Client: The target is an ABM domain-containing protein from Rhodobacterales, possibly just one domain of it, and the binder is a nanobody.

Target: MSVLERVRFKTIPGTNEAAFLKAAEATSIWAKQQPGFMYRTLVKDGDHWEDLVYWNNEANAKAAGEAFVRAPENAELGAMIAPDTVVMSHLPQMHEAYAKGY

Starting nanobody: EVQLQESGGGLVQAGGSLRLSCAASGRTSSIYLIGWFRQAPGKEREFVAEIIWSSGSTYYADSVKGRFTISRDNAKNTVYLQMNSLKPEDTAVYYCAASLTYYTTAGYWGQGTQVTVSS

This is the structural model for those sequences.
């Protein structure tokens, strides 16, 4: 069953948004190479961000998380996040729909 | 709202062993991993070992591989660092720390426990 990995957080105060998005792009390049990666979007909600990643199953989502820690190209993103603000969950995808042509 | 309490530090002769404990309390279901870090006087804090809370997967700094073992006791919400073949360069304050996700730095830290290895 496909899962949504949902991570909600704040950046460290004063973080440059363009630098943050560039660091996120590096992690997307890495994530596209991981087994089971489907889709990622990073969105804002006021002073919070939500990082939403779809994986084809929970086992692949968890395996990607363990591999992420050891990939040096991923370190910059984590350093910009206020760590005591983080909430992470893996949520079963119960329904999906796409526009025509997707 | 995660609290971490270290114990088990002390003075030991080179070649000896110590076991450090890190007891987690509060919202322990939110923990993704627990790691051990150390800081010697005049040096930056360095990574020692970590364990993924759910899977039990472990990772070690090169300087401690083969000598230190990190483990978890599920019944006690406690993480251990078994330190064998201790060397004077292992002398430091050891901290346990918890991260709530795999790609952020640790958000919760213990107070630290002193380990001193005499030659």
């Amino acid at each position: 069953m496909s899962v949504l990995e949902r991570v909600r957080f704040k950046t460290i105060p004063g973080t440059n948004e363009a630098a943050f998005l560039k660091a996120a792009e590096a992690t997307s390049i890495w994530a596209k190479q991981q087994p089971g990666f489907m889709y990622r979007t990073l969105v804002k909600d006021g002073d919070h961000w939500e990082d939403l990643v779809y994986w084809n199953n929970e086992a692949n989502a968890k395996a990607a998380g363990e591999a992420f820690v050891r990939a040096p190209e991923n370190a910059e993103l984590g350093a910009m996040i206020a760590p005591d603000t983080v909430v992470m969950s893996h949520l079963p995808q119960m329904h999906e729909a796409y526009a025509k042509g997707y | 709202e995660v609290q971490l309490q270290e114990s088990g530090g002390g003075l030991v002769q080179a070649g000896g062993s110590l076991r450090l404990s890190c007891a987690a309390s509060g919202r322990t279901s939110s923990i993704y991993l627990i790691g051990w870090f150390r800081q010697a006087p005049g040096k930056e804090r360095e990574f020692v070992a970590e364990i993924i809370w759910s899977s039990g997967s472990t990772y070690y700094a090169d300087s401690v591989k083969g000598r230190f073992t990190i483990s978890r006791d599920n019944a006690k919400n406690t993480v251990y660092l078994q330190m064998n073949s201790l060397k004077p360069e292992d002398t430091a304050v050891y901290y346990c720390a918890a991260s709530l996700t795999y790609y952020t730095t640790a958000g919760y830290w213990g107070q630290g426990t002193q380990v001193t290895v005499s030659s």

How does the starting design sit?

Consultant: All the structures and binding effects here are computed, not measured. Numbering is sequential along each chain, not an antibody scheme.

The nanobody's CDR3 lies across target strands and helices. Its Y102 hydrogen-bonds to target E5, Y103 hydrogen-bonds to target D51 amid hydrophobic side chains, and L100, T101 and T104 rest against target V86. In CDR2, S55, S57 and Y59 hydrogen-bond to target E66, while CDR1's Y32 touches target M88. Each candidate is built on and compared with the best design so far, the template.

Client: What happens with Y102W, T104I and T105S together?

Consultant: Predicted binding is reduced. In the template, Y102 sits against target E5, G65, F68 and M88, T104 meets target I81 and V86, and T105 is peripheral. Tryptophan adds bulk and lacks tyrosine's hydroxyl, but the candidate has no reliable pose, and no single edit can be blamed.

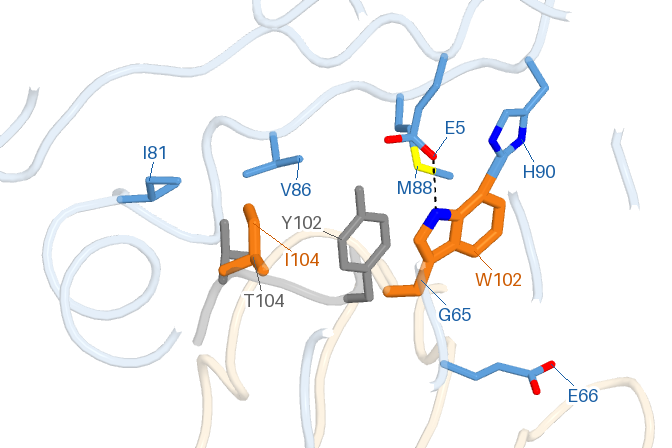
Y102W and T104I near target E5, G65, I81 and M88, with old side chains gray, new ones orange and target residues blue. Only one of the repeated predictions is pictured each time, with dashes for its possible hydrogen bonds; the text counts only contacts that most of the models share.

Client: And T105I alone?

Consultant: It is predicted to destabilize the complex. T105 only grazes target G78, A79, I81 and P83, and the isoleucine's placement is uncertain. Such light contacts don't explain the loss.

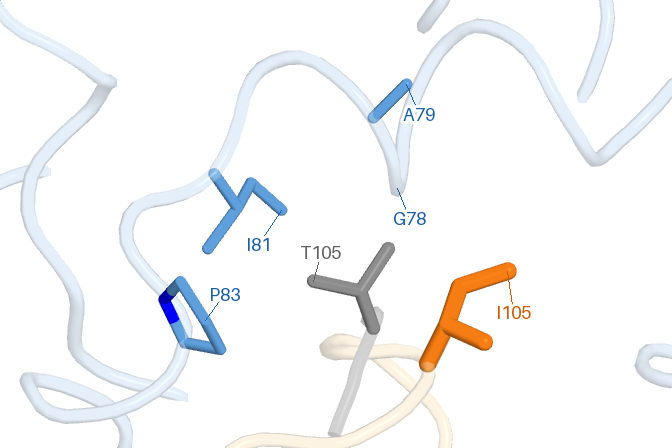
T105I laid onto the template's pose, with target G78, A79, I81 and P83.

Client: What about S55H, T104E and Y108K?

Consultant: They reduce predicted binding. S55 hydrogen-bonds to target E66, T104 has hydrophobic neighbours, and Y108 just brushes target D84. A glutamate beside target I81 and V86 could be costly, since burying charge is unfavorable, but the new contacts are unresolved.

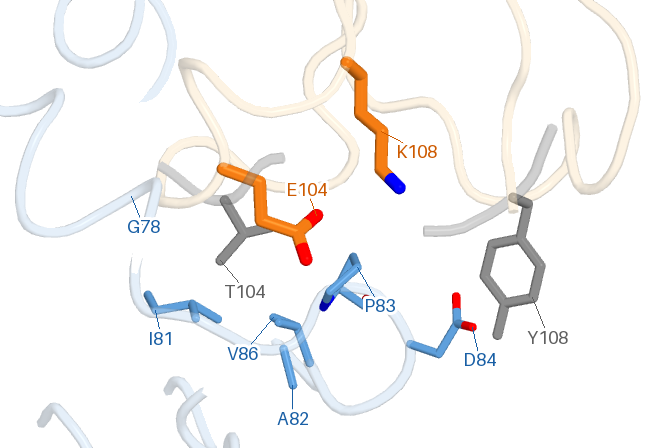
T104E and Y108K with target I81, P83, D84 and V86.

Client: How does L100W fare?

Consultant: Predicted binding is reduced. L100 in CDR3 leans on target V86. Tryptophan may be too bulky there, though the model cannot place this candidate with confidence.

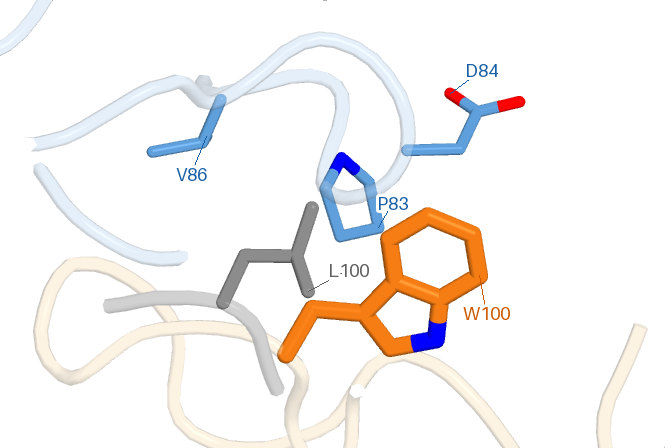
L100W with target P83, D84 and V86.

Client: Take T104I, A106Y and G107V.

Consultant: The set is predicted to destabilize the complex, and its pose is uncertain. T104 lies against target I81 and V86, A106 skims target P83, and G107 skims P83 and D84. All the replacements are larger, and losing glycine also restricts the backbone, so crowding or loop strain is possible.

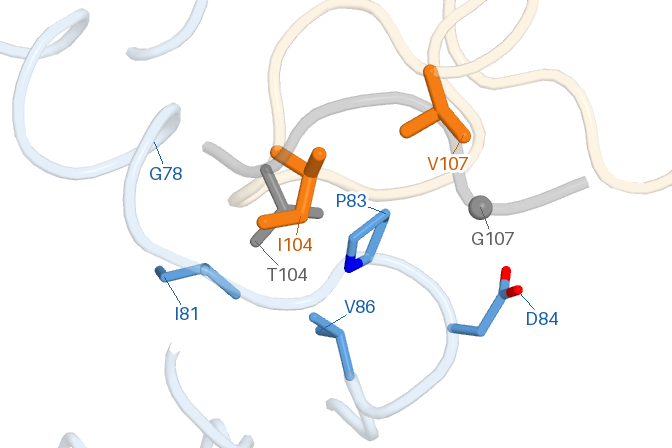
T104I and G107V with target I81, P83, D84 and V86.

Client: What do T101N, T104V and T105P do?

Consultant: They reduce predicted binding on this template. T101 contacts target V86 and M88, with T104 beside target I81 and T105 at the rim. The edits remove hydroxyls and add a rigid proline to CDR3, but without a dependable pose the cause stays open.

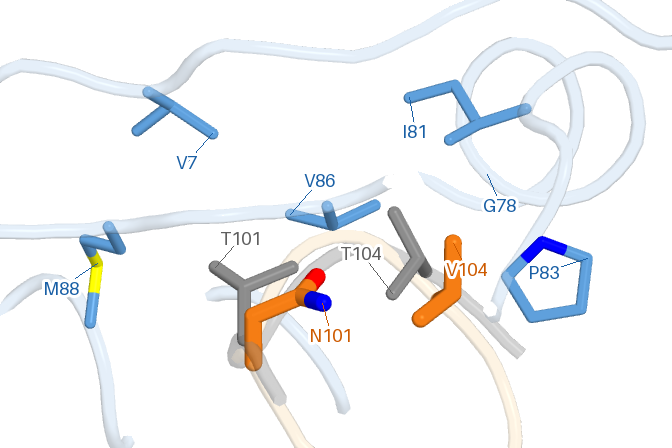
T104V and T101N with target I81, P83, V86 and M88.

Client: And Y32F, L100R and G107N?

Consultant: Predicted binding is reduced. Y32 rests on target M88, L100 on target V86, and G107 lies at the edge. Arginine puts a charge where leucine makes a nonpolar contact, which might hurt, but the edits come together and their contacts are unknown.

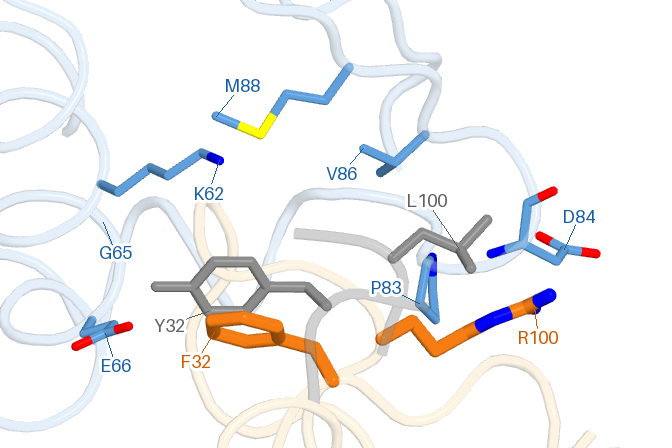
Y32F and L100R with target E66, D84, V86 and M88.

Client: What about Y103V by itself?

Consultant: This edit is predicted to destabilize the complex. Y103 nestles among target V7, F68, L77 and I81 and hydrogen-bonds to target D51. No trustworthy pose emerges for valine, which is much shorter and has no side-chain group to make that bond.

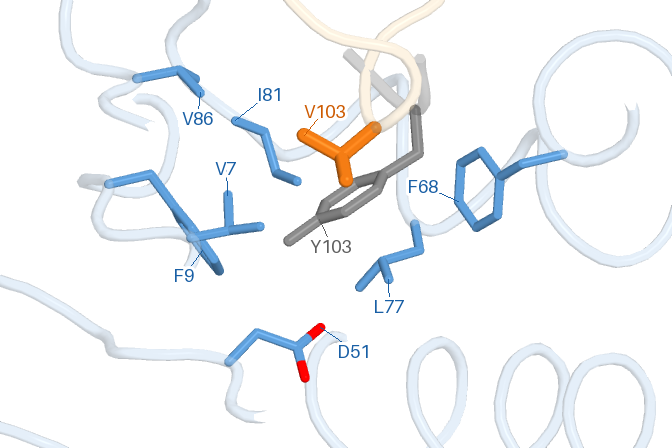
Y103V with target V7, D51, F68, L77 and I81.

Client: How about Y102V with T104M?

Consultant: The pair reduces predicted binding. Valine gives up Y102's ring, which lies against target G65, F68 and M88, and its hydrogen bond to target E5. That is a plausible cost, but methionine also lengthens the side chain next to target I81, and neither is reliably placed.

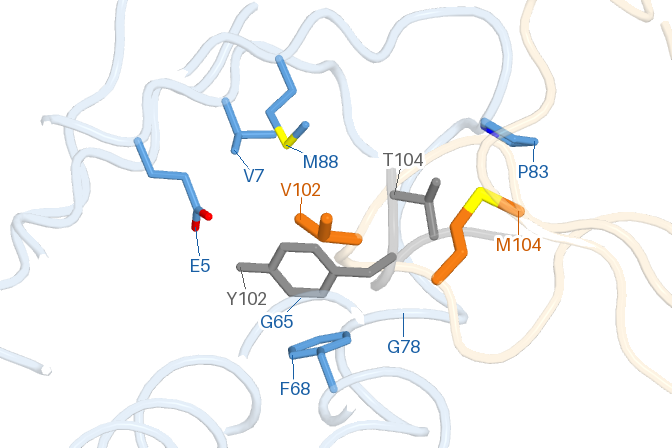
Y102V and T104M with target E5, F68, P83 and M88.

Client: And Y103G?

Consultant: Predicted binding is reduced. Glycine removes the entire side chain, presumably leaving the pocket around target V7, L77 and I81 empty and the loop floppier. The binding geometry becomes unclear.

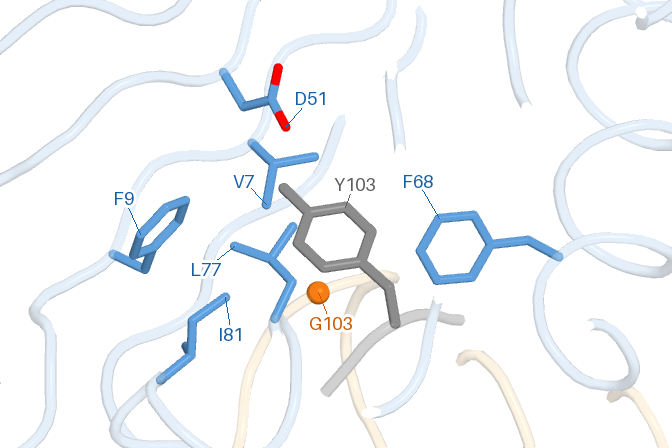
Y103G laid onto the template's pose, with target V7, D51, L77 and I81.

Client: What does Y103L give?

Consultant: It reduces predicted binding, with no settled pose. Leucine could suit the pocket's nonpolar walls, but it lacks tyrosine's reach and cannot replace the bond to target D51.

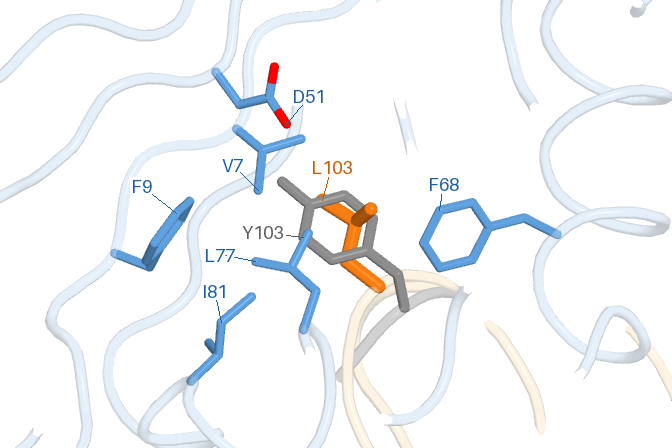
Y103L with target F9, D51, F68 and L77.

Client: And Y103I?

Consultant: Isoleucine is also predicted to destabilize the complex, and it too cannot be placed. Taken together, these edits suggest that the pocket needs more than hydrophobicity: a long flat ring, a hydroxyl for target D51, or both.

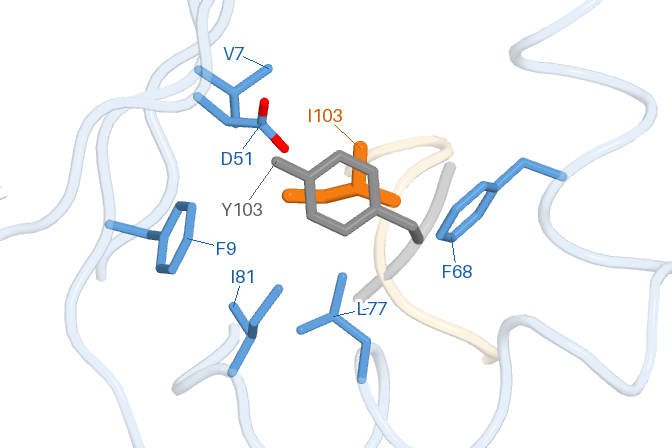
Y103I with target V7, D51, L77 and I81.

Client: In CDR2, what about Y59L?

Consultant: Predicted binding is essentially unchanged, so the template stays. Y59 hydrogen-bonds to target E66 and lies against target R70. Leucine cannot make that bond, which suggests it is dispensable, although this pose is uncertain.

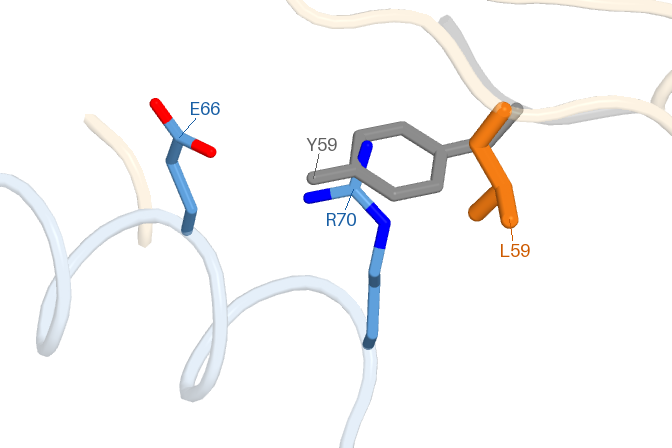
Y59L with target E66 and R70.

Client: How does I52F do?

Consultant: Predicted binding is improved, and this candidate becomes the template. I52 in CDR2 touches target E66, while phenylalanine keeps that contact and reaches target V69. Its broad ring probably covers this helix surface better.

Other contacts shift too. Binder L33 now meets V69, T104 hydrogen-bonds to the backbone of target G78, and Y103 presses against target D51 while leaving F68. Y59 loses its bond to E66, and T101 its contact with target M88.

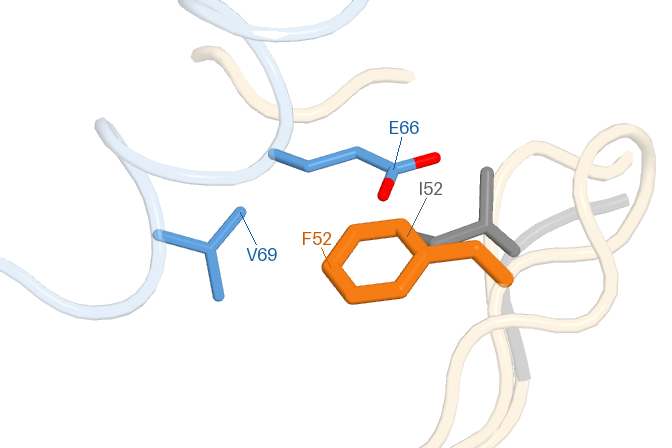
I52F with target E66 and V69.

Client: What about Y59D, Y102H and T104V?

Consultant: Together they are predicted to stabilize the complex, and all carry forward. D59 keeps Y59's contact with target R70 and adds a salt bridge, while the bridge from binder E50 to R70 disappears. H102 still lies against target G65, F68 and M88, though here it loses Y102's contacts with E5. V104 keeps touching target I81 and P83 without threonine's bonds to the backbone of G78 and I81.

Binder S57 switches its hydrogen bond from target E66 to R70, Y32 bonds to the E66 backbone, and T101 regains M88. Charge pairing at R70 may help, but no edit is isolated.

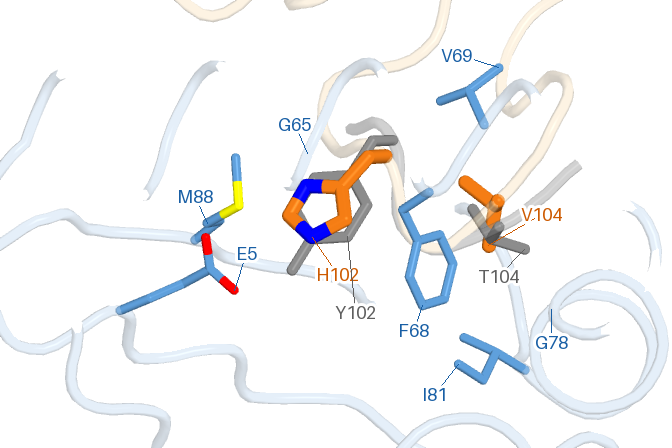
Y102H and T104V with target G65, F68, I81 and M88.

Client: What happens with Y32K, F52R and Y103R?

Consultant: Predicted binding is greatly reduced, and the pose becomes unreliable. Y32 touches target M88 and the E66 backbone, F52 covers target E66 and V69, and Y103 fills the pocket at target V7, F9, L77 and I81. Despite the nearby acidic residues, flexible positive side chains probably replace this aromatic packing poorly.

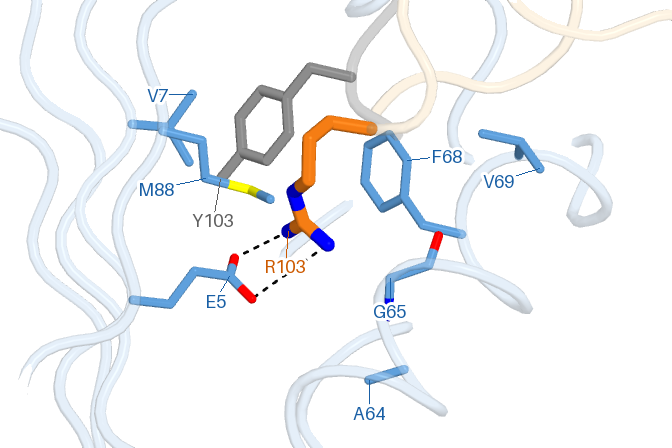
Y103R with target E5, V7, F68 and M88.

Client: And F52Y with H102Y?

Consultant: They are predicted to destabilize the complex severely, leaving no clear pose. F52 lies on target E66 and V69, and H102 on target G65, F68 and M88. Earlier templates accommodate Y102, so the added hydroxyl at 52 is suspect, but Y102 might also fit the altered template poorly.

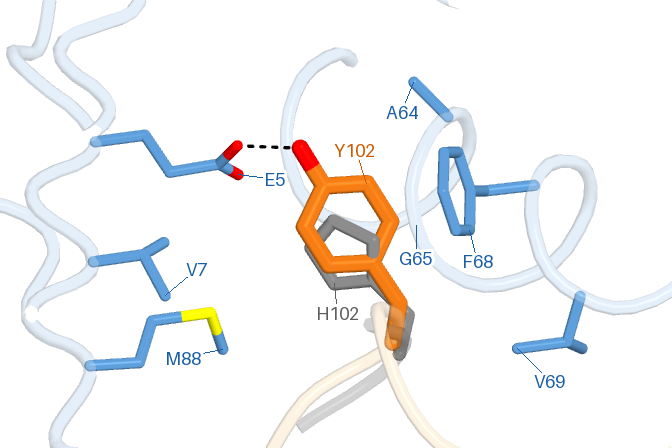
H102Y with target E5, G65, F68 and M88.

Client: How about L33V, T58N and T101Q?

Consultant: Predicted binding is sharply reduced. L33 touches target V69, T58 hardly reaches target R70, and T101 meets target V86 and M88. Valine may fall short or glutamine may be too long, but no dependable new contacts are available to tell.

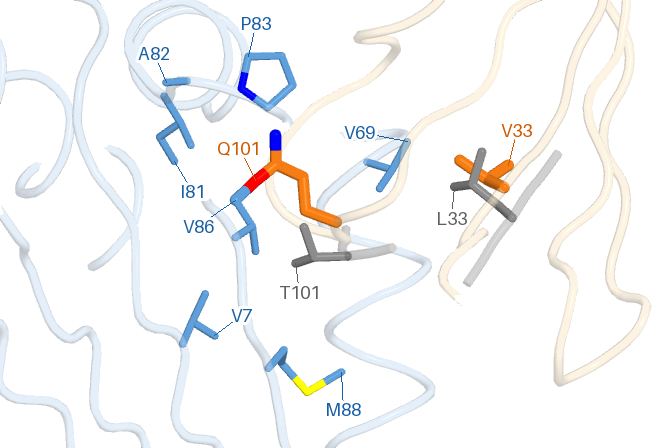
T101Q and L33V with target V69, V86 and M88.

Client: What about T101N and T105P?

Consultant: They improve predicted binding, making this the template. N101 keeps threonine's contacts with target V86 and M88. T105 has no consistent partner, whereas P105 rests on target V69 and may stiffen the loop, though the credit can't be divided.

These edits, with T104V, reduce predicted binding in the starting design. The difference here is I52F, Y59D and Y102H, so their effect evidently depends on the surrounding residues.

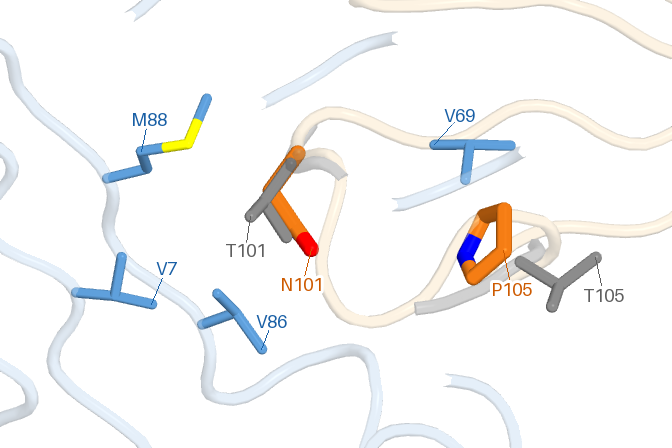
T101N and T105P with target V7, V69, V86 and M88.

Client: Which design is best overall?

Consultant: That last candidate, carrying I52F, Y59D, T101N, Y102H, T104V and T105P. Its predicted binding is greatly improved over the start, with moderate confidence in the interface, where H102 hydrogen-bonds to target E5.

Final nanobody: EVQLQESGGGLVQAGGSLRLSCAASGRTSSIYLIGWFRQAPGKEREFVAEIFWSSGSTDYADSVKGRFTISRDNAKNTVYLQMNSLKPEDTAVYYCAASLNHYVPAGYWGQGTQVTVSS

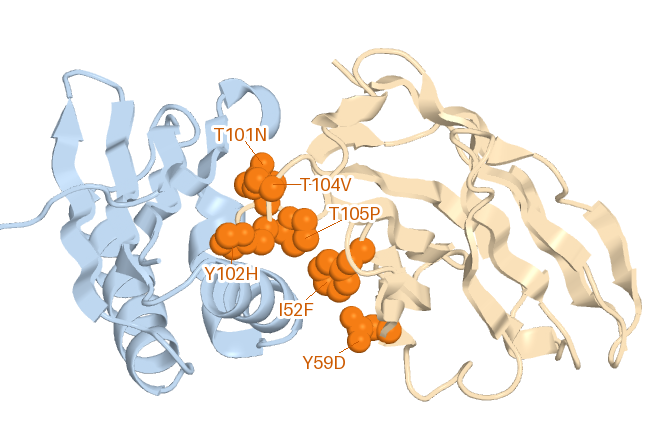
The final complex, with the target pale blue, the binder pale orange and side chains that differ from the start as orange spheres.

Client: So what does this target want from a binder?

Consultant: The predictions favor tyrosine at binder position 103, filling the pocket of target V7, F9, L77 and I81 and bonding to D51. Beside it, they favor a modest ring with a polar group at 102, against target E5, G65, F68 and M88.

Target V69 suits nonpolar cover from binder F52, the only edit that improves predicted binding alone, along with L33 and P105. Target E66 and R70 suit polar partners: binder Y32, S55, S57 and the acidic D59. Compact side chains at 101 and 104 fit against target V86 and M88, and I81 and P83, respectively.

The predictions disfavor aliphatic residues or glycine at 103, tryptophan at 100 and isoleucine at 105, each tested alone in the starting design. Less directly, they warn against trading the interface's aromatic rings for positive charges, and against judging an edit apart from its neighbours.